# Reading a nanobody interface on a cupin, swap by swap

The target is a cupin from Pandoraea: MTASSTPSLITFAPAQAGEAIFDHPAEARRVSGNPQRVTRPFYTDALGEFDCGEWTCEPGAWCIAFGPHRQEYFSIIEGRIRISDLEGNASEFGPGDACVIPAGFEGVFEVVEPVRKHFVMFERKAT

The starting nanobody, numbered sequentially along its chain: QVQLVESGGGLVQPGGSLRLSCAASGFTFTSYVMNWYRQVPGQGLEWVTSINRYGETAYADSVKGRFTVSRDNPKSTVSLQMNSLKPEDTGVYYCMALRGFVTGVRHWGQGTQVTVSS

Folding the sequences together gives this model.
Amino acid sequence: MTASSTPSLITFAPAQAGEAIFDHPAEARRVSGNPQRVTRPFYTDALGEFDCGEWTCEPGAWCIAFGPHRQEYFSIIEGRIRISDLEGNASEFGPGDACVIPAGFEGVFEVVEPVRKHFVMFERKAT
Amino acid sequence: QVQLVESGGGLVQPGGSLRLSCAASGFTFTSYVMNWYRQVPGQGLEWVTSINRYGETAYADSVKGRFTVSRDNPKSTVSLQMNSLKPEDTGVYYCMALRGFVTGVRHWGQGTQVTVSS
């Protein structure tokens, strides 16, 4: 196959965002509150393995469990979060901080102050 | 109501061509990655090709160089040009729209039959 075209950059300008997705943590996973989450997707590759965008969330907490092929990188633009593992070890992240949630991670995701983050979700497609 | 309606299937001889079309309604088409899958007799569902919001494409190895996917955002359609068809391309072809990454919102069409035989 040829590598004939040079794709354009996709910036995180508001006009480039896809339709916003509004949701809440599933009731069975909630730890505290019922925060509204807003996802503004900017790019998904053709294979659906590499998704990125901007995410905002009200204060609250819920359980997360990543499968064996899903990983997330994020950086915090505004607000503060805390992520704890099943042993109760916790890390906090505020503006300018970044994190990788690795495949297989289980724990609690808590929004301490209303948050805005840039993220990349990678999930290898099964063959 | 969300709808994806495939058309353009039929019977064709080996080496021939067909063009499939998928008309979408009931959702914001430009926000979705569009996909073609096929159900081949005696086999499971097989991914064929995808085209994202920006026109980037990916193809299964078995169809590279023979199939071309395209989208027409103003008309909310995705098309699949299938050339140099082989008997092993026989199957029901499905259009699928994918939005999001965390939740994986997916919409499926009803399929269109493609038969490649002499």
């Amino acid at each position: 196959m040829t590598a004939s075209s040079t794709p354009s950059l996709i910036t995180f300008a508001p006009a480039q965002a896809g339709e916003a997705i509004f949701d809440h943590p599933a009731e069975a996973r909630r730890v505290s509150g019922n925060p509204q989450r807003v996802t503004r997707p900017f790019y998904t590759d053709a294979l659906g393995e590499f998704d990125c965008g901007e995410w905002t969330c009200e204060p609250g907490a819920w359980c997360i469990a990543f499968g064996p092929h899903r990983q997330e990188y994020f950086s915090i633009i505004e607000g503060r979060i805390r992520i704890s593992d099943l042993e109760g070890n916790a890390s906090e992240f505020g503006p300018g901080d970044a994190c990788v949630i690795p495949a297989g991670f289980e724990g609690v995701f808590e929004v301490v102050e209303p948050v805005r983050k840039h993220f990349v979700m990678f999930e290898r497609k099964a063959t | 109501q969300v709808q994806l309606v495939e058309s353009g299937g039929g019977l064709v001889q080996p080496g021939g061509s067909l063009r499939l079309s998928c008309a979408a309604s009931g959702f914001t088409f430009t926000s979705y990655v569009m996909n073609w899958y096929r159900q081949v007799p005696g086999q499971g569902l097989e991914w064929v090709t995808s085209i994202n919001r920006y026109g980037e494409t990916a193809y299964a190895d078995s169809v590279k160089g023979r199939f071309t996917v395209s989208r027409d955002n103003p008309k909310s359609t995705v098309s699949l040009q299938m050339n140099s068809l082989k008997p092993e391309d026989t199957g029901v072809y499905y259009c699928m729209a994918l939005r999001g990454f965390v939740t994986g919102v997916r919409h499926w069409g009803q399929g269109t039959q493609v038969t490649v035989s002499s």

The structures and binding effects described here, however plausible, are computed predictions rather than measurements.

## 1. Binder positions 50 and 101

Q: In CDR2, Ser50 packs against the target's Ala46 and hydrogen-bonds to its backbone. In CDR3, Phe101 rests on the target's Asp51 and Met121. What happens with threonine in place of Ser50 and tyrosine in place of Phe101?

A: The variant scores far below the starting design, which remains the running best. No reliable binding pose emerges, so the contacts cannot say which small addition is responsible.

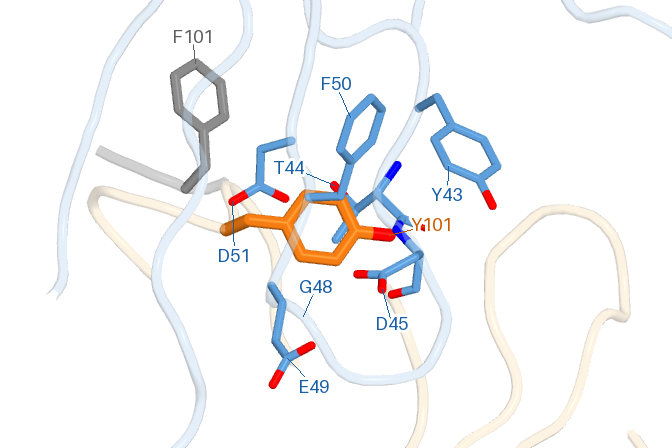
Tyrosine (orange) in place of Phe101 (gray), overlaid on the earlier pose near target residues Gly48, Glu49 and Asp51 (blue). Dashes in these pictures mark polar contacts in a single prediction; the text counts only contacts that most of the models share.

## 2. Binder positions 35, 54 and 101

Q: Asn35 in CDR1 has no lasting target contact, while Tyr54 in CDR2 lies against the target's Ile10 and Tyr43 and hydrogen-bonds to the Phe42 backbone. What about leucine in place of Asn35, arginine in place of Tyr54 and isoleucine in place of Phe101?

A: Predicted affinity is far lower, and the pose is again uncertain. Losing the aromatic packing of Tyr54 may matter, but no swap is isolated.

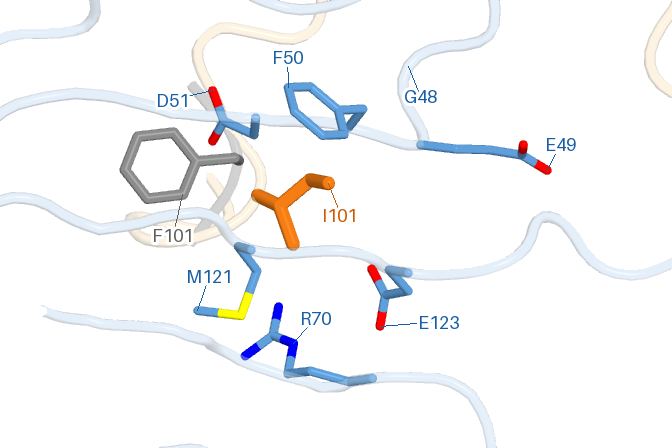
Isoleucine in place of Phe101, with target Asp51, Met121 and Glu123.

## 3. Binder position 101

Q: Phe101 touches both an acidic and a nonpolar target residue, Asp51 and Met121. How does arginine in place of Phe101 fare?

A: It is predicted to bind worse, with no trustworthy pose. Despite the nearby acid, this site may prefer a hydrocarbon side chain.

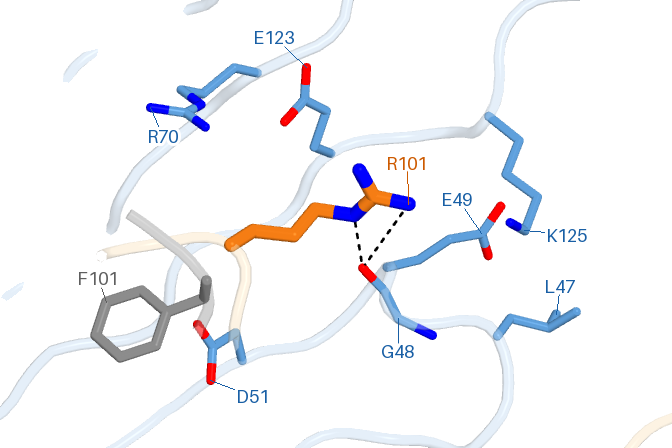
Arginine in place of Phe101, with target Glu49, Asp51 and Glu123.

## 4. Binder positions 31, 99 and 102

Q: Ser31 in CDR1 hydrogen-bonds to the target's Glu19 backbone. In CDR3, Arg99 forms a salt bridge with Glu19 and leans on Ile21, and Val102 touches Met121. What follows from valine in place of Ser31, glycine in place of Arg99 and tyrosine in place of Val102?

A: This variant scores above the start and becomes the running best. Val31 meets the target's Gly18 and Glu19, while Gly99 gives up the salt bridge and only grazes Ile21. Tyr102 nestles against the target's Trp55, Glu72, Phe119 and Met121, hydrogen-bonding to Lys117 and, through its backbone, to Asp51. Filling this partly aromatic patch plausibly helps, though the swaps share the credit.

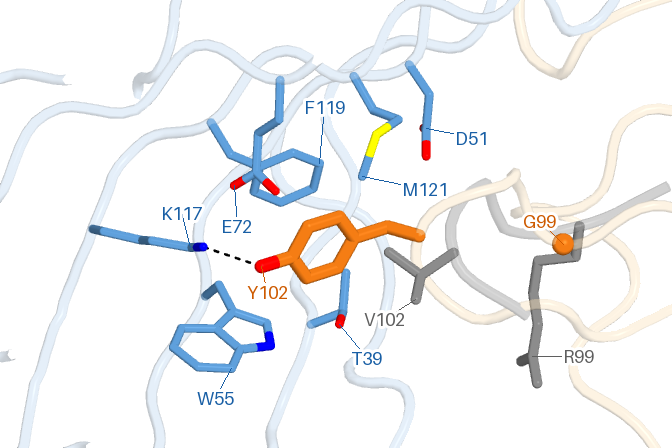
Tyrosine in place of Val102 and glycine in place of Arg99, with target Trp55, Lys117 and Phe119.

## 5. Binder position 101

Q: Phe101 now lies against the target's Gly48, Glu49 and Glu123, with a backbone hydrogen bond to Asp51. What does leucine in place of Phe101 do?

A: Predicted affinity is higher, and leucine is carried forward. It keeps those contacts and also packs against the target's Asp51, Met121 and Phe122. A branched aliphatic chain probably fits here more snugly than a flat ring.

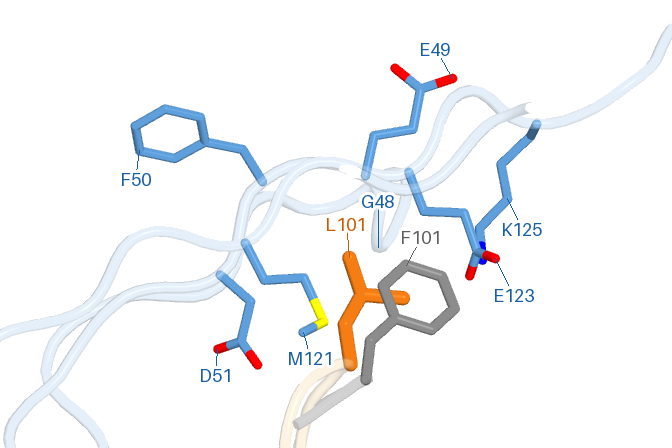
Leucine in place of Phe101, with target Glu49, Met121 and Glu123.

## 6. Binder positions 50 and 102

Q: Ser50 holds the target's Ala46, and Tyr102 spans Trp55, Glu72 and Lys117. What comes of threonine in place of Ser50 and arginine in place of Tyr102?

A: The variant is a far poorer predicted binder. Thr50 preserves the serine's contacts. Arg102 gains a salt bridge to the target's Glu72, but leaves Met121 and brings positive charge close to Lys117. Repulsion could contribute, though threonine is not cleared.

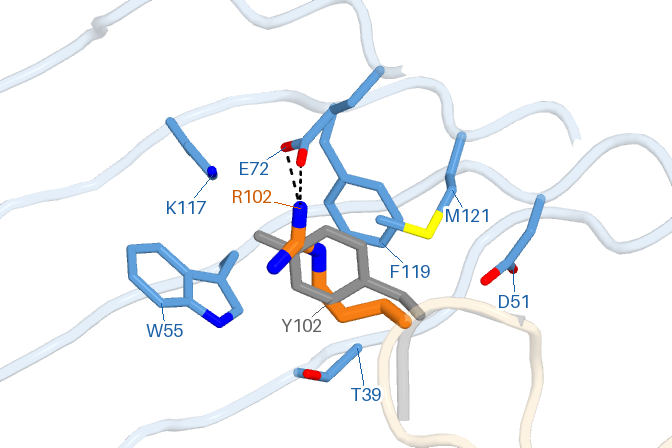
Arginine in place of Tyr102, with target Trp55, Glu72 and Lys117.

## 7. Binder position 50

Q: The hydroxyl-bearing Ser50 sits against the target's Ala46. What about tyrosine in place of Ser50?

A: It scores far below the running best and finds no dependable pose. There is probably too little room for a ring beside this target loop.

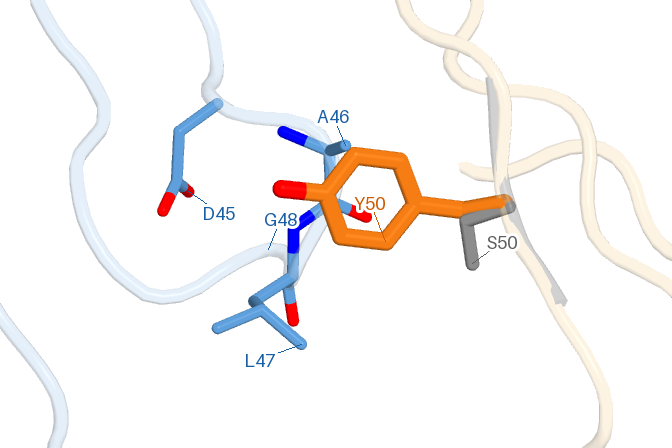
Tyrosine in place of Ser50, overlaid on the earlier pose by target Asp45, Ala46 and Leu47.

## 8. Binder position 102

Q: Tyr102 contacts the target's Trp55, Phe119 and Lys117, among others. How does tryptophan in place of Tyr102 compare?

A: Predicted affinity is lower. Trp102 rests only on the target's Thr39, and the binder's Thr103 loses its hold on Ile21 and Thr39. The larger ring apparently cannot settle where tyrosine does.

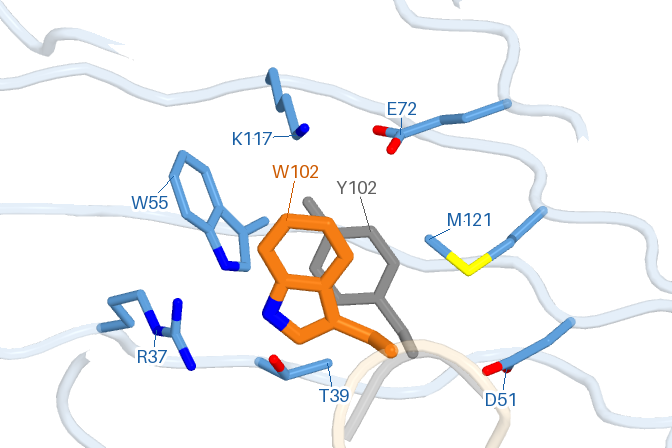
Tryptophan in place of Tyr102, with target Thr39, Trp55 and Lys117.

## 9. Binder positions 31 and 57

Q: Val31 sits on the target's Gly18, and Thr57 in CDR2 just brushes Ala46. What results from serine in place of Val31 and leucine in place of Thr57?

A: The variant is predicted to bind better and becomes the running best. Ser31 keeps the Gly18 contact and restores the hydrogen bond to the target's Glu19 backbone, while Leu57 still hardly reaches Ala46. That bond is the visible gain, but leucine may contribute in ways the contacts miss.

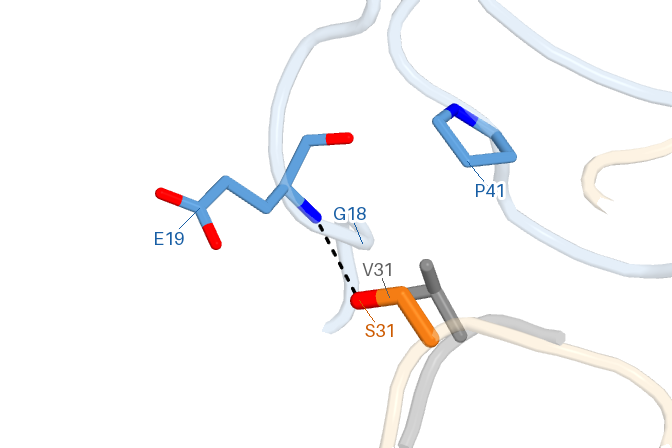
Serine in place of Val31, with target Gly18 and Glu19.

## 10. Binder positions 54 and 102

Q: Tyr54 covers the target's Ile10 and Tyr43, and Tyr102 reaches Trp55 and Lys117. What happens with valine in place of Tyr54 and asparagine in place of Tyr102?

A: Predicted affinity is far lower. Val54 scarcely reaches its former partners. Asn102 hydrogen-bonds to the target's Thr39 and still meets Asp51, Phe119 and Met121, but loses Trp55, Glu72 and Lys117. Both shorter side chains probably leave gaps.

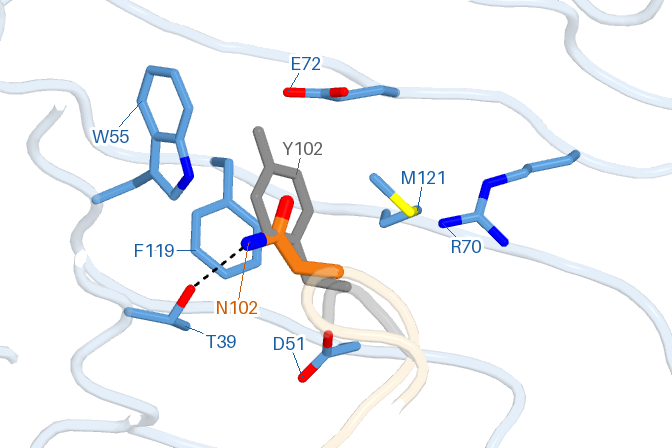
Asparagine in place of Tyr102, with target Thr39, Phe119 and Met121.

## 11. Binder position 100

Q: Gly100 in CDR3 only skims the target's Thr44 and Asp51. What is the effect of proline in place of Gly100?

A: It scores below the running best. Pro100 packs against the target's Ile21, Thr39 and Pro41, yet the binder's Thr28 loses its hydrogen bond to Glu19, and Ser50 and Ala58 lose their packing on Ala46. A stiffer loop may shift the whole nanobody.

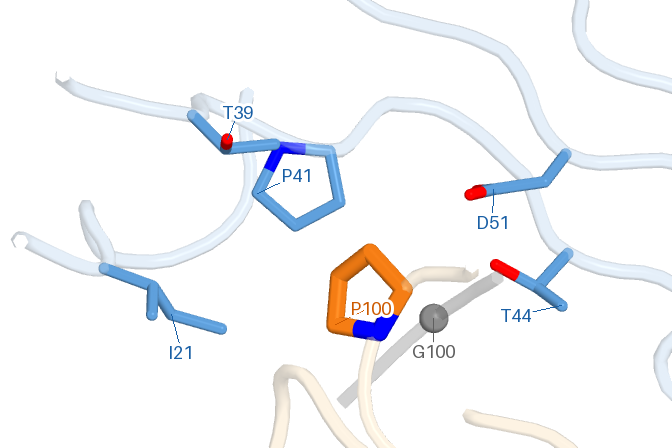
Proline in place of Gly100, with target Ile21, Thr39 and Pro41.

## 12. Binder position 58

Q: Ala58 in CDR2 lies against the target's Ala46 and Leu47. How does tyrosine in place of Ala58 do?

A: The variant is predicted to bind far worse. Tyr58 makes no persistent contact with the target, suggesting that its bulk disrupts a close fit.

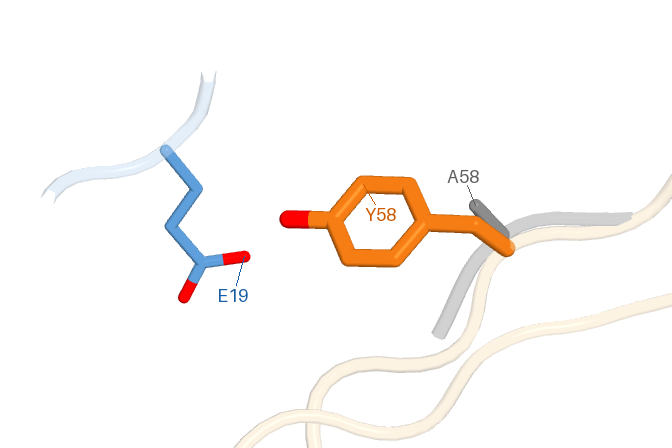
Tyrosine in place of Ala58, with the old binder overlaid on the new pose and target Glu19 shown.

## 13. Binder position 31

Q: Ser31 touches the target's Gly18 and hydrogen-bonds to the Glu19 backbone. What about tryptophan in place of Ser31?

A: This is a poorer predicted binder. Trp31 spreads over the target's Ala17, Gly18 and Glu19 but, like valine earlier, lacks the hydrogen bond. Extra surface seems not to compensate.

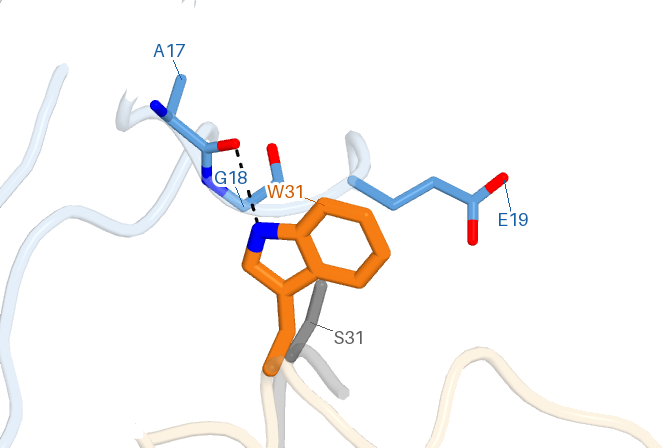
Tryptophan in place of Ser31, with target Ala17, Gly18 and Glu19.

## 14. Binder position 101

Q: Leu101 packs against the target's Glu49, Asp51, Met121 and Glu123. What does isoleucine in place of Leu101 do?

A: Predicted affinity is about the same, and leucine stays. Ile101 keeps those partners and adds the target's Gly48 and Phe50. Either branched shape seems to fit, which hints that isoleucine was not the main problem in variant 2, although the background there differed.

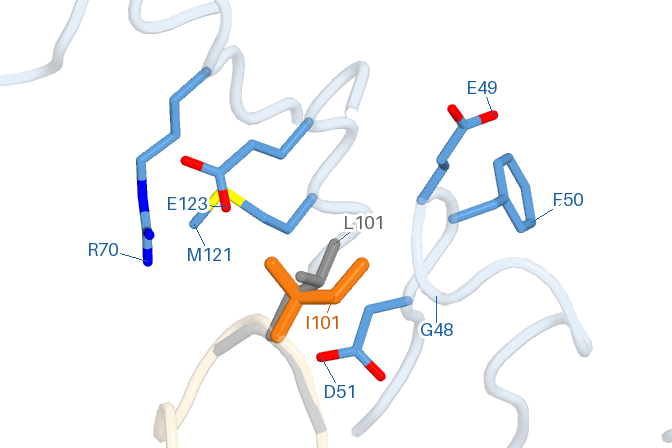
Isoleucine in place of Leu101, with target Glu49, Phe50 and Met121.

## 15. Binder positions 100, 101 and 103

Q: Along CDR3, Gly100 skims the target's Thr44 and Asp51, Leu101 lies among Met121 and acidic residues, and Thr103 rests on Ile21 and Thr39. What follows from tyrosine in place of Gly100, glutamate in place of Leu101 and serine in place of Thr103?

A: The variant scores far below the running best, without a credible pose. Crowding at 100 and charge repulsion at 101 are possible causes, neither isolated.

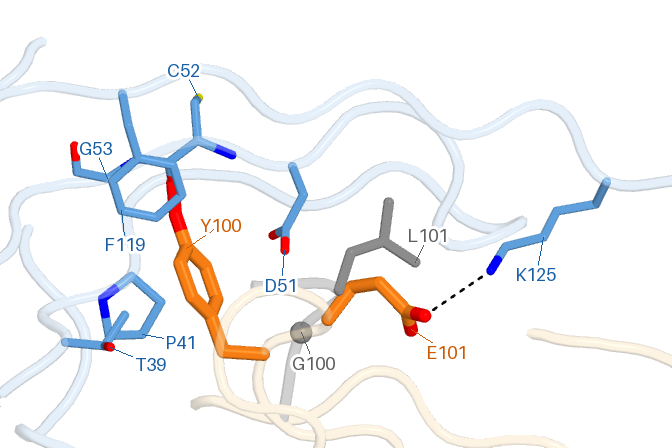
Glutamate in place of Leu101 and tyrosine in place of Gly100, with target Pro41, Asp51 and Phe119.

## 16. Binder position 102

Q: Tyr102 lies against the target's Trp55, Glu72, Phe119 and Met121. What comes of glycine in place of Tyr102?

A: Predicted affinity is far lower. Gly102 makes only glancing contact with the target's Asp23, Asp51 and Met121. This lone swap supports tyrosine as an anchor, though a floppier loop may add to the loss.

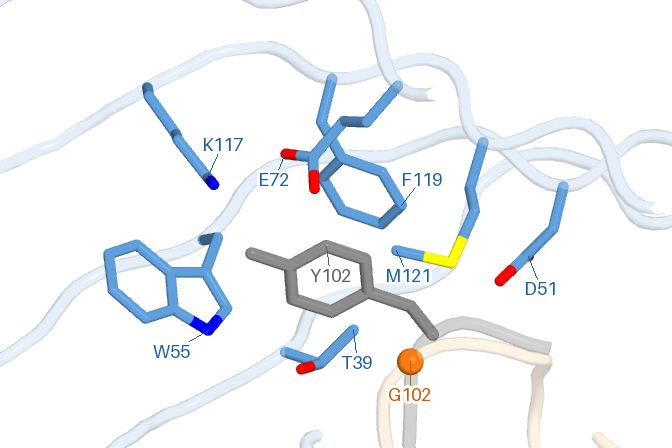
Glycine in place of Tyr102, with target Trp55, Phe119 and Met121.

## 17. Binder positions 52 and 103

Q: Asn52 in CDR2 hydrogen-bonds to the target's Thr44 backbone, and Thr103 touches Ile21 and Thr39. What about tyrosine in place of Asn52 and tyrosine in place of Thr103?

A: The variant is a far poorer predicted binder, and its placement is unresolved. Either ring might overcrowd a site that a compact residue already fills.

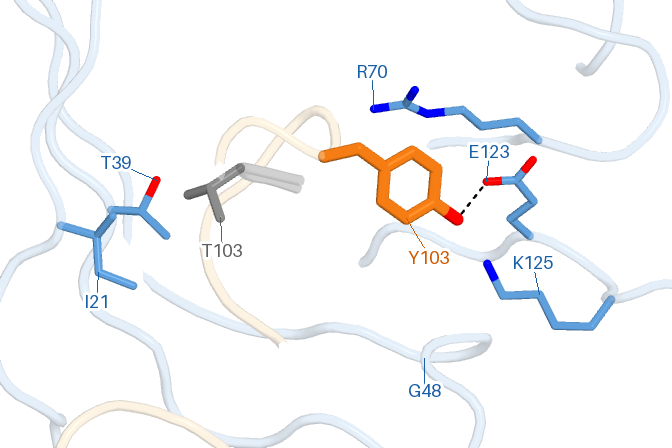
Tyrosine in place of Thr103, with target Ile21 and Thr39.

## 18. Binder positions 56 and 105

Q: Glu56 in CDR2 packs against and hydrogen-bonds to the target's Tyr43, while Val105 in CDR3 grazes Ile21. What happens with aspartate in place of Glu56 and threonine in place of Val105?

A: It is predicted to bind worse. Thr105 remains marginal, and Asp56 only brushes the target's Tyr43 and Ala46. Aspartate is probably too short for the hydrogen bond, though the paired swap leaves doubt.

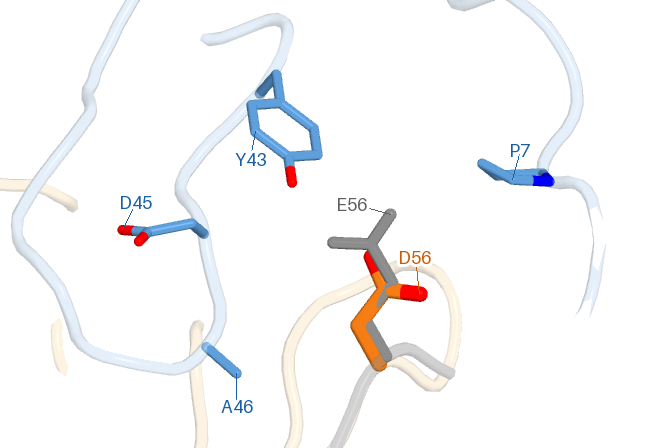
Aspartate in place of Glu56, with target Tyr43 and Ala46.

## What the target wants

The overall best is variant 9, which carries Leu57, Gly99, Leu101 and Tyr102. It scores far above the start and has a confidently predicted interface.

Its sequence: QVQLVESGGGLVQPGGSLRLSCAASGFTFTSYVMNWYRQVPGQGLEWVTSINRYGELAYADSVKGRFTVSRDNPKSTVSLQMNSLKPEDTGVYYCMALGGLYTGVRHWGQGTQVTVSS

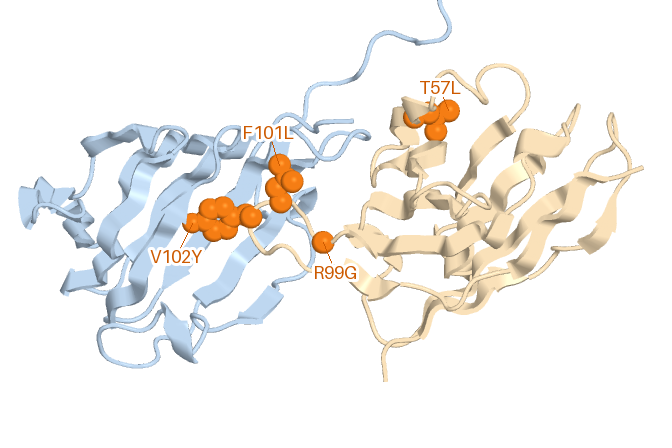
The final complex, with the target pale blue, the binder pale orange and side chains that differ from the start as orange spheres.

In CDR3, the predictions favor tyrosine at 102, with its ring against the target's Trp55, Phe119 and Met121 and a hydrogen bond to Lys117. They favor leucine or isoleucine at 101, beside the target's Met121, and the backbones of both binder residues bond to Asp51. Flexible Gly100 and compact Thr103 flank this pair, and the starting salt bridge from Arg99 appears dispensable.

In CDR2, they favor keeping small Ser50 and Ala58 against the target's Ala46, Asn52 and Arg53 bonded to target backbone, and Tyr54 and the long Glu56 against Tyr43. In CDR1, small polar Thr28 and Ser31 hold the target's Glu19. Several of these preferences rest only on combined swaps or modelled contacts.

The predictions argue against bulky rings at binder positions 31, 50 and 58, proline at 100, charge at 101, and any of the tested replacements for Tyr102.